The target was mouse small nuclear ribonucleoprotein E, one of the Sm proteins of the spliceosome. The site combined an exposed β-strand edge with a neighboring helix and the loop leading into it.

Target sequence: MAYRGQGQKVQKVMVQPINLIFRYLQNRSRIQVWLYEQVNMRIEGCIIGFDEYMNLVLDDAEEIHSKTKSRKQLGRIMLKGDNITLLQSVSN

Starting minibinder, 87 residues: PITRRARTAAGAERVVDDLIRDLTREEGEPFSVVQIEFHPTEEENVMILILRSRSGRRYWQIRVAQDLATGRFTLTLRRAPRSAIPQ

Predicted complex (target, then binder):
């Protein structure tokens, strides 16, 4: 896919070593997910699935608001890989 | 810092396994990946794994960079500061 010049500056190669995520952030591990350009909240949940585009399925997910520290229960959700900047283990 | 290369995603995964195993042996305690960061650019897809020792006193990182023109991977293991894990 070539550059088209219509506000899309980066063509991402979709061949990534994504199995590292499941190998090292064990299946059903609880993780905190930081999202691109979203500084006011994070998502936390247990990893139960992903695909080659790093779309994640999280179970028992919560929306965590940075200022209030309040948590909103989301149940099972899918996060679009394009929005994910960081995965952090909750088990400290 | 230790640098390795791989031609494929599967090869890169193998290199990461080897680096962590070797690090565990050299440091004398196991390490866990506690953070994975994603830094795409026009030239590279970069995945950074932050490793923390079981004791919590030692931090290392593995930078996994894929050159978008060739698809090839460069993997770099080096010490990481504690500040590599944001709160």
């Amino acid at each position: 896919m070539a550059y088209r010049g219509q506000g899309q500056k980066v063509q991402k190669v979709m061949v990534q070593p994504i199995n590292l995520i499941f190998r090292y952030l064990q299946n059903r591990s609880r993780i905190q997910v930081w999202l691109y350009e979203q500084v006011n909240m994070r998502i936390e949940g247990c990893i139960i699935g992903f695909d080659e585009y790093m779309n994640l399925v999280l179970d028992d997910a919560e929306e965590i608001h940075s200022k209030t520290k309040s948590r909103k229960q989301l149940g099972r959700i899918m996060l679009k890989g394009d929005n994910i900047t960081l995965l952090q283990s909750v088990s400290n | 810092p230790i640098t390795r290369r791989a031609r494929t995603a599967a090869g890169a995964e193998r290199v990461v396994d080897d680096l962590i195993r070797d690090l565990t042996r050299e440091e004398g305690e196991p390490f866990s990946v506690v953070q994975i960061e994603f830094h795409p650019t026009e030239e590279e897809n970069v995945m950074i794994l932050i490793l923390r020792s079981r004791s919590g006193r030692r931090y290392w990182q593995i930078r996994v960079a894929q050159d978008l023109a060739t698809g090839r991977f460069t993997l770099t293991l080096r010490r990481a500061p504690r500040s590599a894990i944001p709160q």

The binder's second strand paired with that edge, with V34, I36 and F38 making backbone hydrogen bonds to target S89, L87 and T85, respectively. Its first helix laid E13, V16, D17 and I20 along the target's P17 to Y24 stretch. Every structure and outcome here came from a prediction, so treat them as plausible estimates that were never measured. Each mutant was made from, and compared with, the best design so far, called the reference.

## Mutant 1: V33→Y, L49→I

The predicted effect of V33→Y with L49→I was strongly negative. Binder V33, on the second strand, had rested against target Y24, while L49, on the third, grazed target L20 and Y24. The mutant could not be placed reliably. A tyrosine may have been too bulky beside target Y24, though neither edit was tested alone.

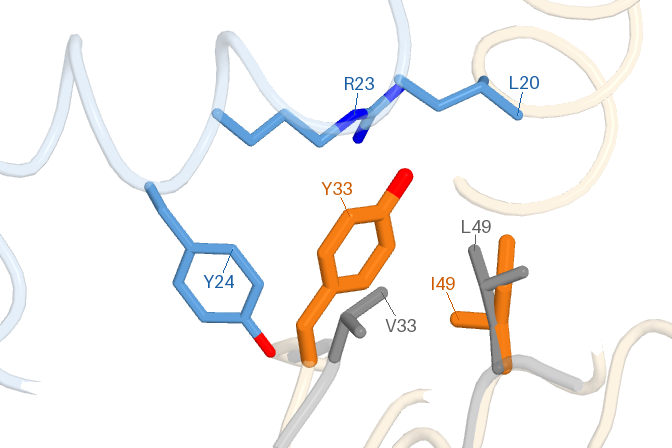
V33→Y and L49→I near target L20, R23 and Y24, with old side chains in gray, new ones in orange and target residues in blue. The close-ups each come from a single predicted structure, whose polar contacts are dashed; the description keeps to bonds found in a majority of the models.

## Mutant 2: I20→V, I36→L

With I20→V and I36→L, the design ranked lower. Binder I20 had contacted target Y24, and I36 had nestled against target I21 and L25. Although both edits were conservative, no dependable binding mode emerged, suggesting that this hydrophobic patch was sensitive to side-chain length or branching.

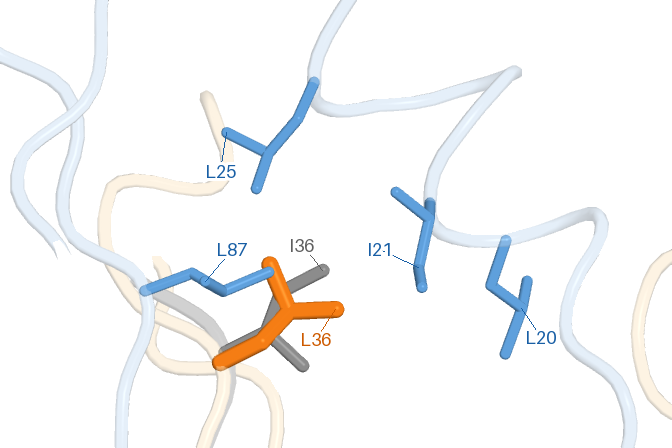
I36→L with target L20, I21, L25 and L87.

## Mutant 3: S32→D, I85→V

The calculation favored S32→D with I85→V, and this mutant became the reference. Binder position 32, on the second strand, had no stable target contact before or after, and loop position 85 only brushed target Q88 with either side chain. Binder A9 picked up a contact with target Q16, but the contacts at the edited positions did not explain the gain.

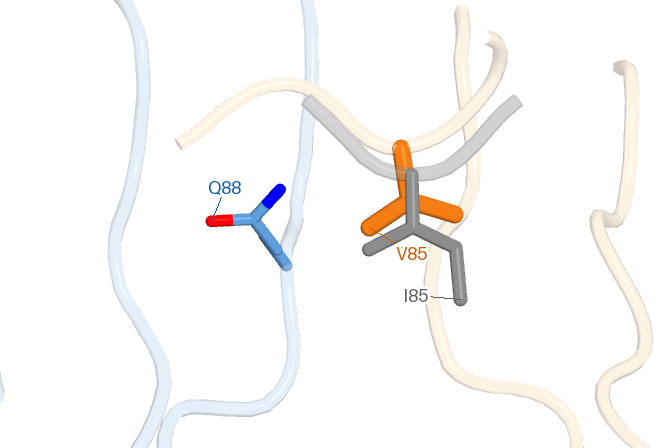
I85→V beside target Q88.

## Mutant 4: I20→Y, Q35→F

Combining I20→Y and Q35→F was expected to give a much weaker binder. In the reference, binder I20 met target Y24, while Q35 lay against target L86 and hydrogen-bonded to Q88. The mutant had no trustworthy placement. Phenylalanine cannot make that side-chain hydrogen bond, and either new ring might have crowded the interface.

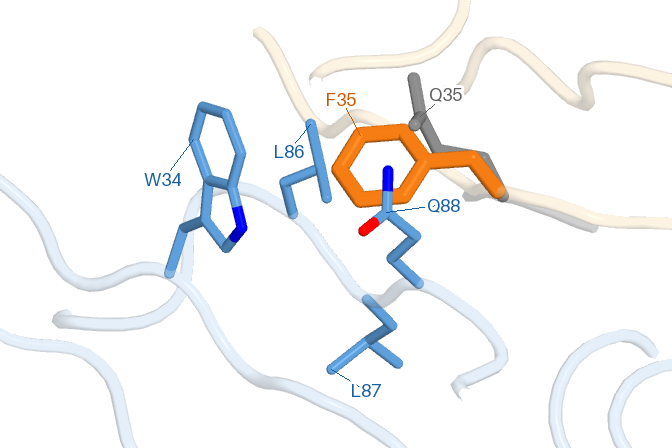
Q35→F laid onto the reference's pose, with target W34, L86, L87 and Q88.

## Mutant 5: A9→G, E37→Y

A9→G plus E37→Y ranked far lower. Binder A9, in the first helix, had touched target Q16, and E37, on the pairing strand, had leaned on target L86. The new complex was too uncertain to read contacts from. Glycine tends to destabilize helices, and tyrosine may have fitted poorly beside the target strand, but either explanation is conjecture.

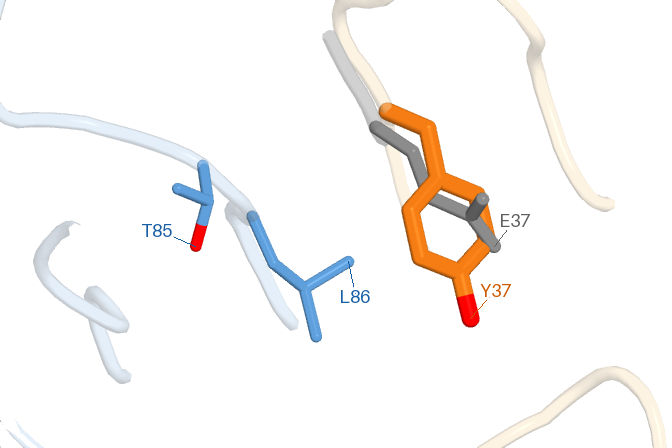
E37→Y next to target T85 and L86.

## Mutant 6: N45→H, V85→S

The pair N45→H and V85→S was disfavored by the calculation. On the binder's third strand, N45 had only skimmed target Q11 and K12, whereas histidine hydrogen-bonded to target Q16. Serine at binder position 85 lost valine's faint contact with target Q88. These small changes did not account for the drop, but they showed that an added hydrogen bond need not improve a design.

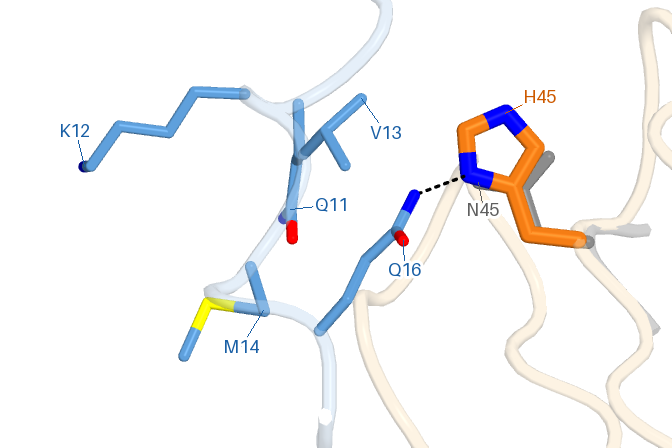
N45→H with target Q11, K12, V13, M14 and Q16.

## Mutant 7: E13→I, N45→Y

For E13→I with N45→Y, the predicted effect was large and negative. Binder E13 had lain against target P17, N19 and L20, hydrogen-bonded to the N19 backbone and formed a salt bridge with R23. Isoleucine kept only the packing with N19 and L20. Binder Y45 reached target P17, but binder A9 lost target Q16, and binder P86 lost target W34 and Q88. Extra hydrophobic contact apparently could not make up for these losses.

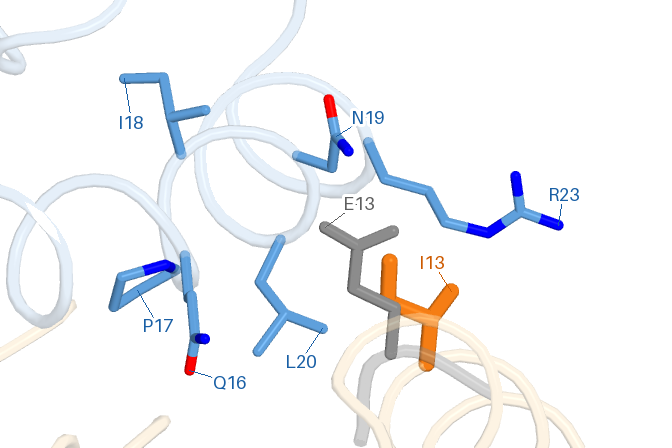
E13→I among target P17, N19, L20 and R23.

## Mutant 8: E13→R, Q87→M

The calculation strongly disfavored E13→R with Q87→M. The arginine touched target L20 and R23 and made a backbone hydrogen bond to Y24, but the salt bridge with R23 gave way to two neighboring positive charges, which presumably repelled. At the binder's C-terminus, M87 lost the backbone hydrogen bond that Q87 had made to target R42. The whole binder shifted, and its A9, D17 and P86 lost packing contacts.

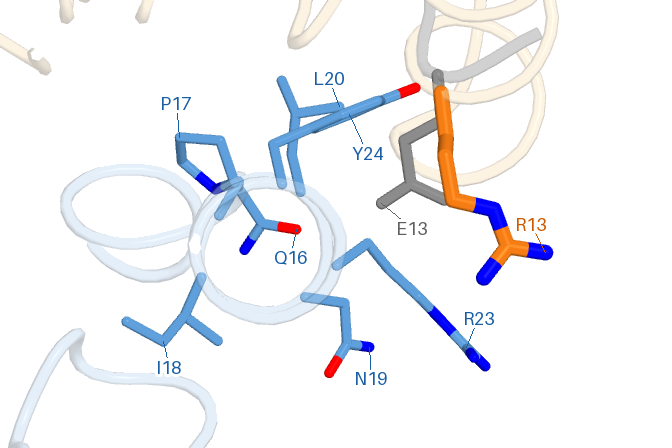
E13→R with target N19, L20, R23 and Y24.

## Mutant 9: T76→I, P86→Q

T76→I together with P86→Q ranked higher, so both were carried forward. In the binder's tail, Q86 kept proline's contact with target W34 and its backbone hydrogen bond to target Q88, and also reached target L86. The longer, more flexible side chain may have covered this face of the sheet better. Binder position 76, on the fifth strand, made no lasting target contact in either form, although isoleucine's preference for strands could have helped the fold.

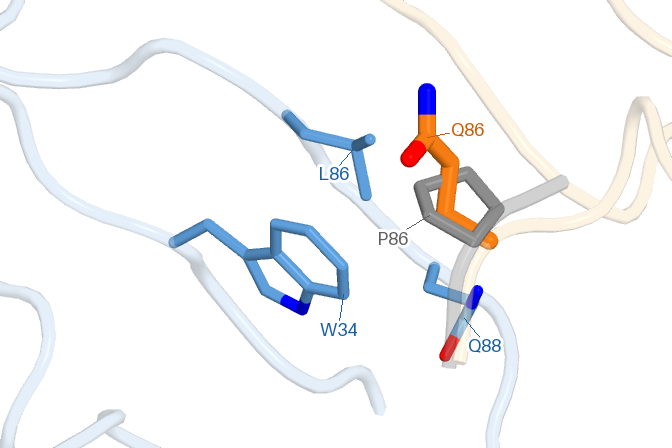
P86→Q against target W34, L86 and Q88.

## Mutant 10: E13→F, V64→E

The mutant carrying E13→F and V64→E was expected to be a weaker binder. Phenylalanine lay against target L20 and R23 but gave up glutamate's hydrogen bonds to the backbone and side chain of target N19. On the binder's fourth strand, E64 lost valine's light touch on target P17. Binder positions 13 and 73 also came away from P17, and binder I36 from target I21. A new contact between binder F38 and target T85 seemingly did not compensate.

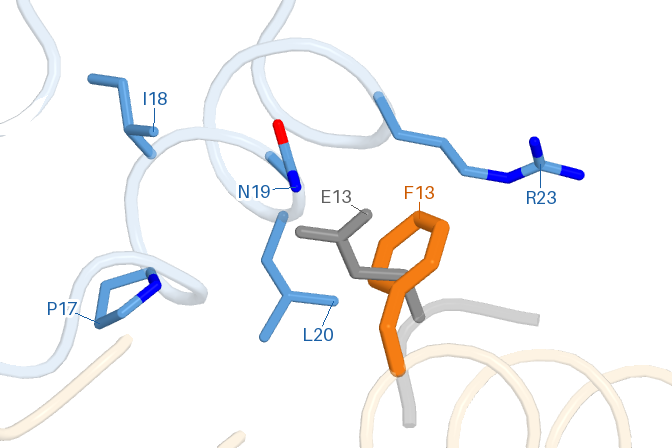
E13→F near target P17, N19, L20 and R23.

## Mutant 11: V34→K, Q87→V

The predicted effect of V34→K with Q87→V was roughly neutral, and the reference stayed. Binder K34 retained the backbone pairing with target S89, while adding packing against Q88 and S89 and hydrogen bonds to the S89 and S91 backbones. Binder V87 still bonded to target R42 through its main chain. Both original interactions used the binder's backbone, which may explain the tolerance, but the extra contacts brought no evident benefit.

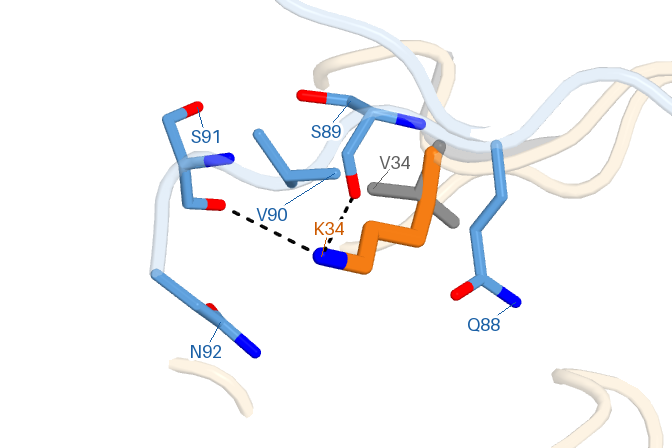
V34→K alongside target Q88, S89 and S91.

## Mutant 12: Q35→Y, Q66→M

Introducing Q35→Y and Q66→M made the design rank far lower. Binder Q35 had engaged target L86 and Q88, while Q66, on the fourth strand, sat at the fringe of target M14 and V15. No convincing complex was found. As in mutant 4, an aromatic ring at binder position 35 was a reasonable suspect, though again it came with another edit.

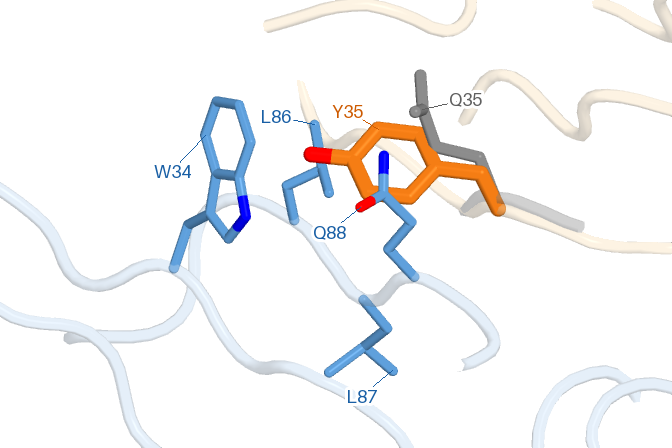
Q35→Y superimposed on the reference's pose, with target W34, L86, L87 and Q88.

## Mutant 13: Q35→F, F38→S, T41→Q

Q35→F, F38→S and T41→Q were together heavily disfavored by the calculation. Binder F38 had sat among target I21, I84 and L87, a hydrophobic cluster that a small, polar serine would be unlikely to fill. Binder T41, in a loop, had no persistent target contact. The mutant's position was unresolved, and the loss of its F38 ring could not be separated from the loss of its Q35 amide.

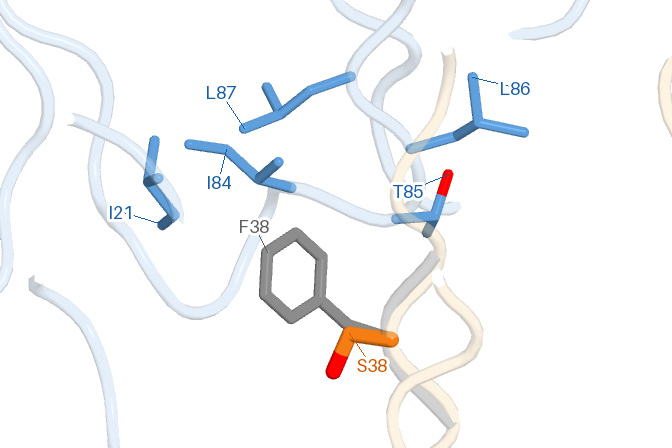
F38→S laid onto the reference's pose, with target I21, I84, T85 and L87.

## Mutant 14: E13→K, Q66→M

A much weaker binder was expected from E13→K with Q66→M. Lysine contacted target L20 and R23 but lost glutamate's packing with P17 and hydrogen bonds to N19. Binder M66 lost the marginal contacts with target M14 and V15, while binder V16 gained one with Y24. Taken with the arginine mutant, this suggested that positive charge was poorly suited beside target R23.

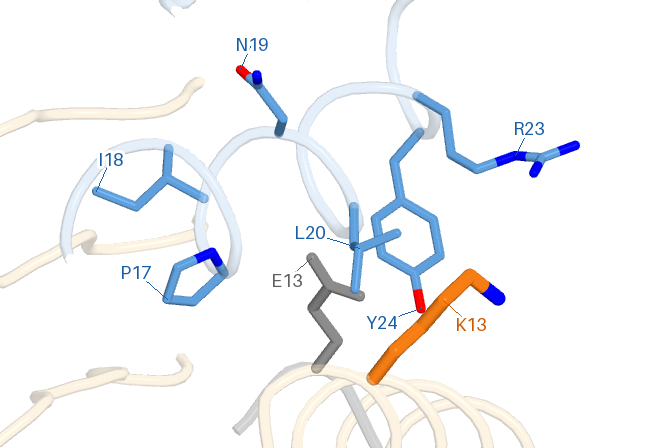
E13→K with target P17, N19, L20, R23 and Y24.

## Mutant 15: T24→E, V34→I, M47→N

T24→E, V34→I and M47→N had a positive predicted effect, and all three entered the reference. Binder position 24, in the first helix, still had no regular target contact, and I34 kept the backbone bond to target S89. On the third strand, N47 touched target P17 and I21, where methionine had touched P17 and L20. Binder E13 traded its contacts with target P17 and N19 for packing against R23 and a backbone hydrogen bond to Y24, which binder V16 now also met. The helix may have settled more favorably, but no single edit could be credited.

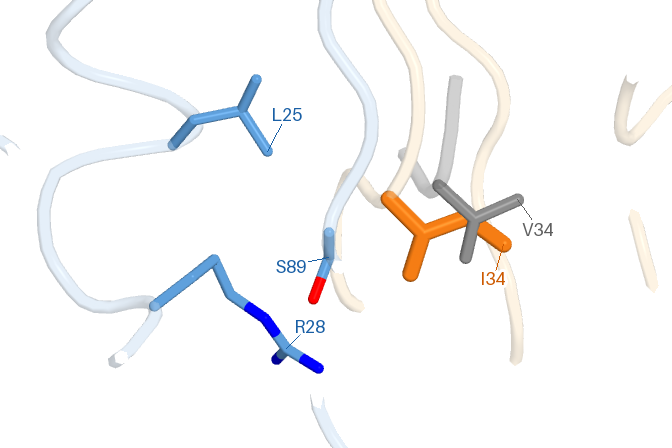
V34→I near target L25, R28 and S89.

## Mutant 16: A9→W, F38→L

A9→W combined with F38→L ranked lower. Binder A9 had only grazed target P17 and N19, whereas tryptophan spread over Q16, P17 and L20. Binder L38 kept the strand pairing and most of phenylalanine's neighbors, but exchanged target I21 for P17. Binder N47 also lost target I21, and F73 lost P17. Despite new contacts elsewhere, poorer coverage of I21 or crowding by tryptophan may have tipped the balance.

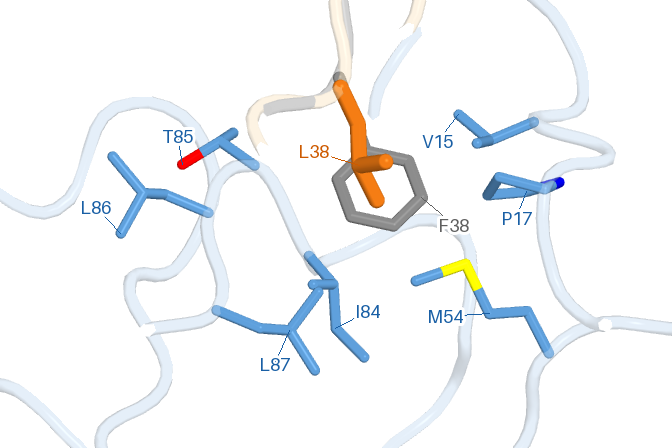
F38→L with target P17, M54, I84, T85 and L87.

## The final design and what the predictions favored

Mutant 15 was the best overall and ranked far higher than the start, with a confidently predicted interface. It carried T24→E, S32→D, V34→I, M47→N, T76→I, I85→V and P86→Q.

Final sequence: PITRRARTAAGAERVVDDLIRDLEREEGEPFDVIQIEFHPTEEENVNILILRSRSGRRYWQIRVAQDLATGRFTLILRRAPRSAVQQ

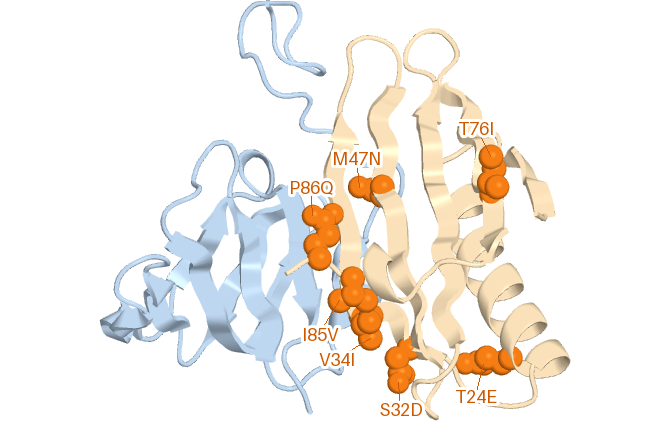
The final complex, with the target in pale blue, the binder in pale orange and side chains that differ from the start as orange spheres.

The predictions favored a binder that paired with the target's T85 to S89 strand through positions 34, 36 and 38. Along that binder strand, position 34 accepted valine, isoleucine or lysine. The best designs kept a polar Q35 for target Q88, a branched I36 for target I21 and L25, and an aromatic F38 for target I21, M54, I84 and L87.

The target's arginines were matched by acids: binder E13 and D17 at R23 and, in the final model, D32 at R28. Aliphatic binder residues V16, I20, V33 and L49 surrounded target Y24, while N45, N47, V64 and F73 covered target P17. In the tail, binder Q86 lay across target W34 and L86.

Since edits always came in groups, the warnings are inferences. The predictions argued against basic or hydrophobic replacements for binder E13, new aromatics at binder positions 20, 33, 35 and 37, and smaller side chains at 38. They favored preserving this core and making modest changes around it, and extra contacts alone did not reliably raise a design's rank.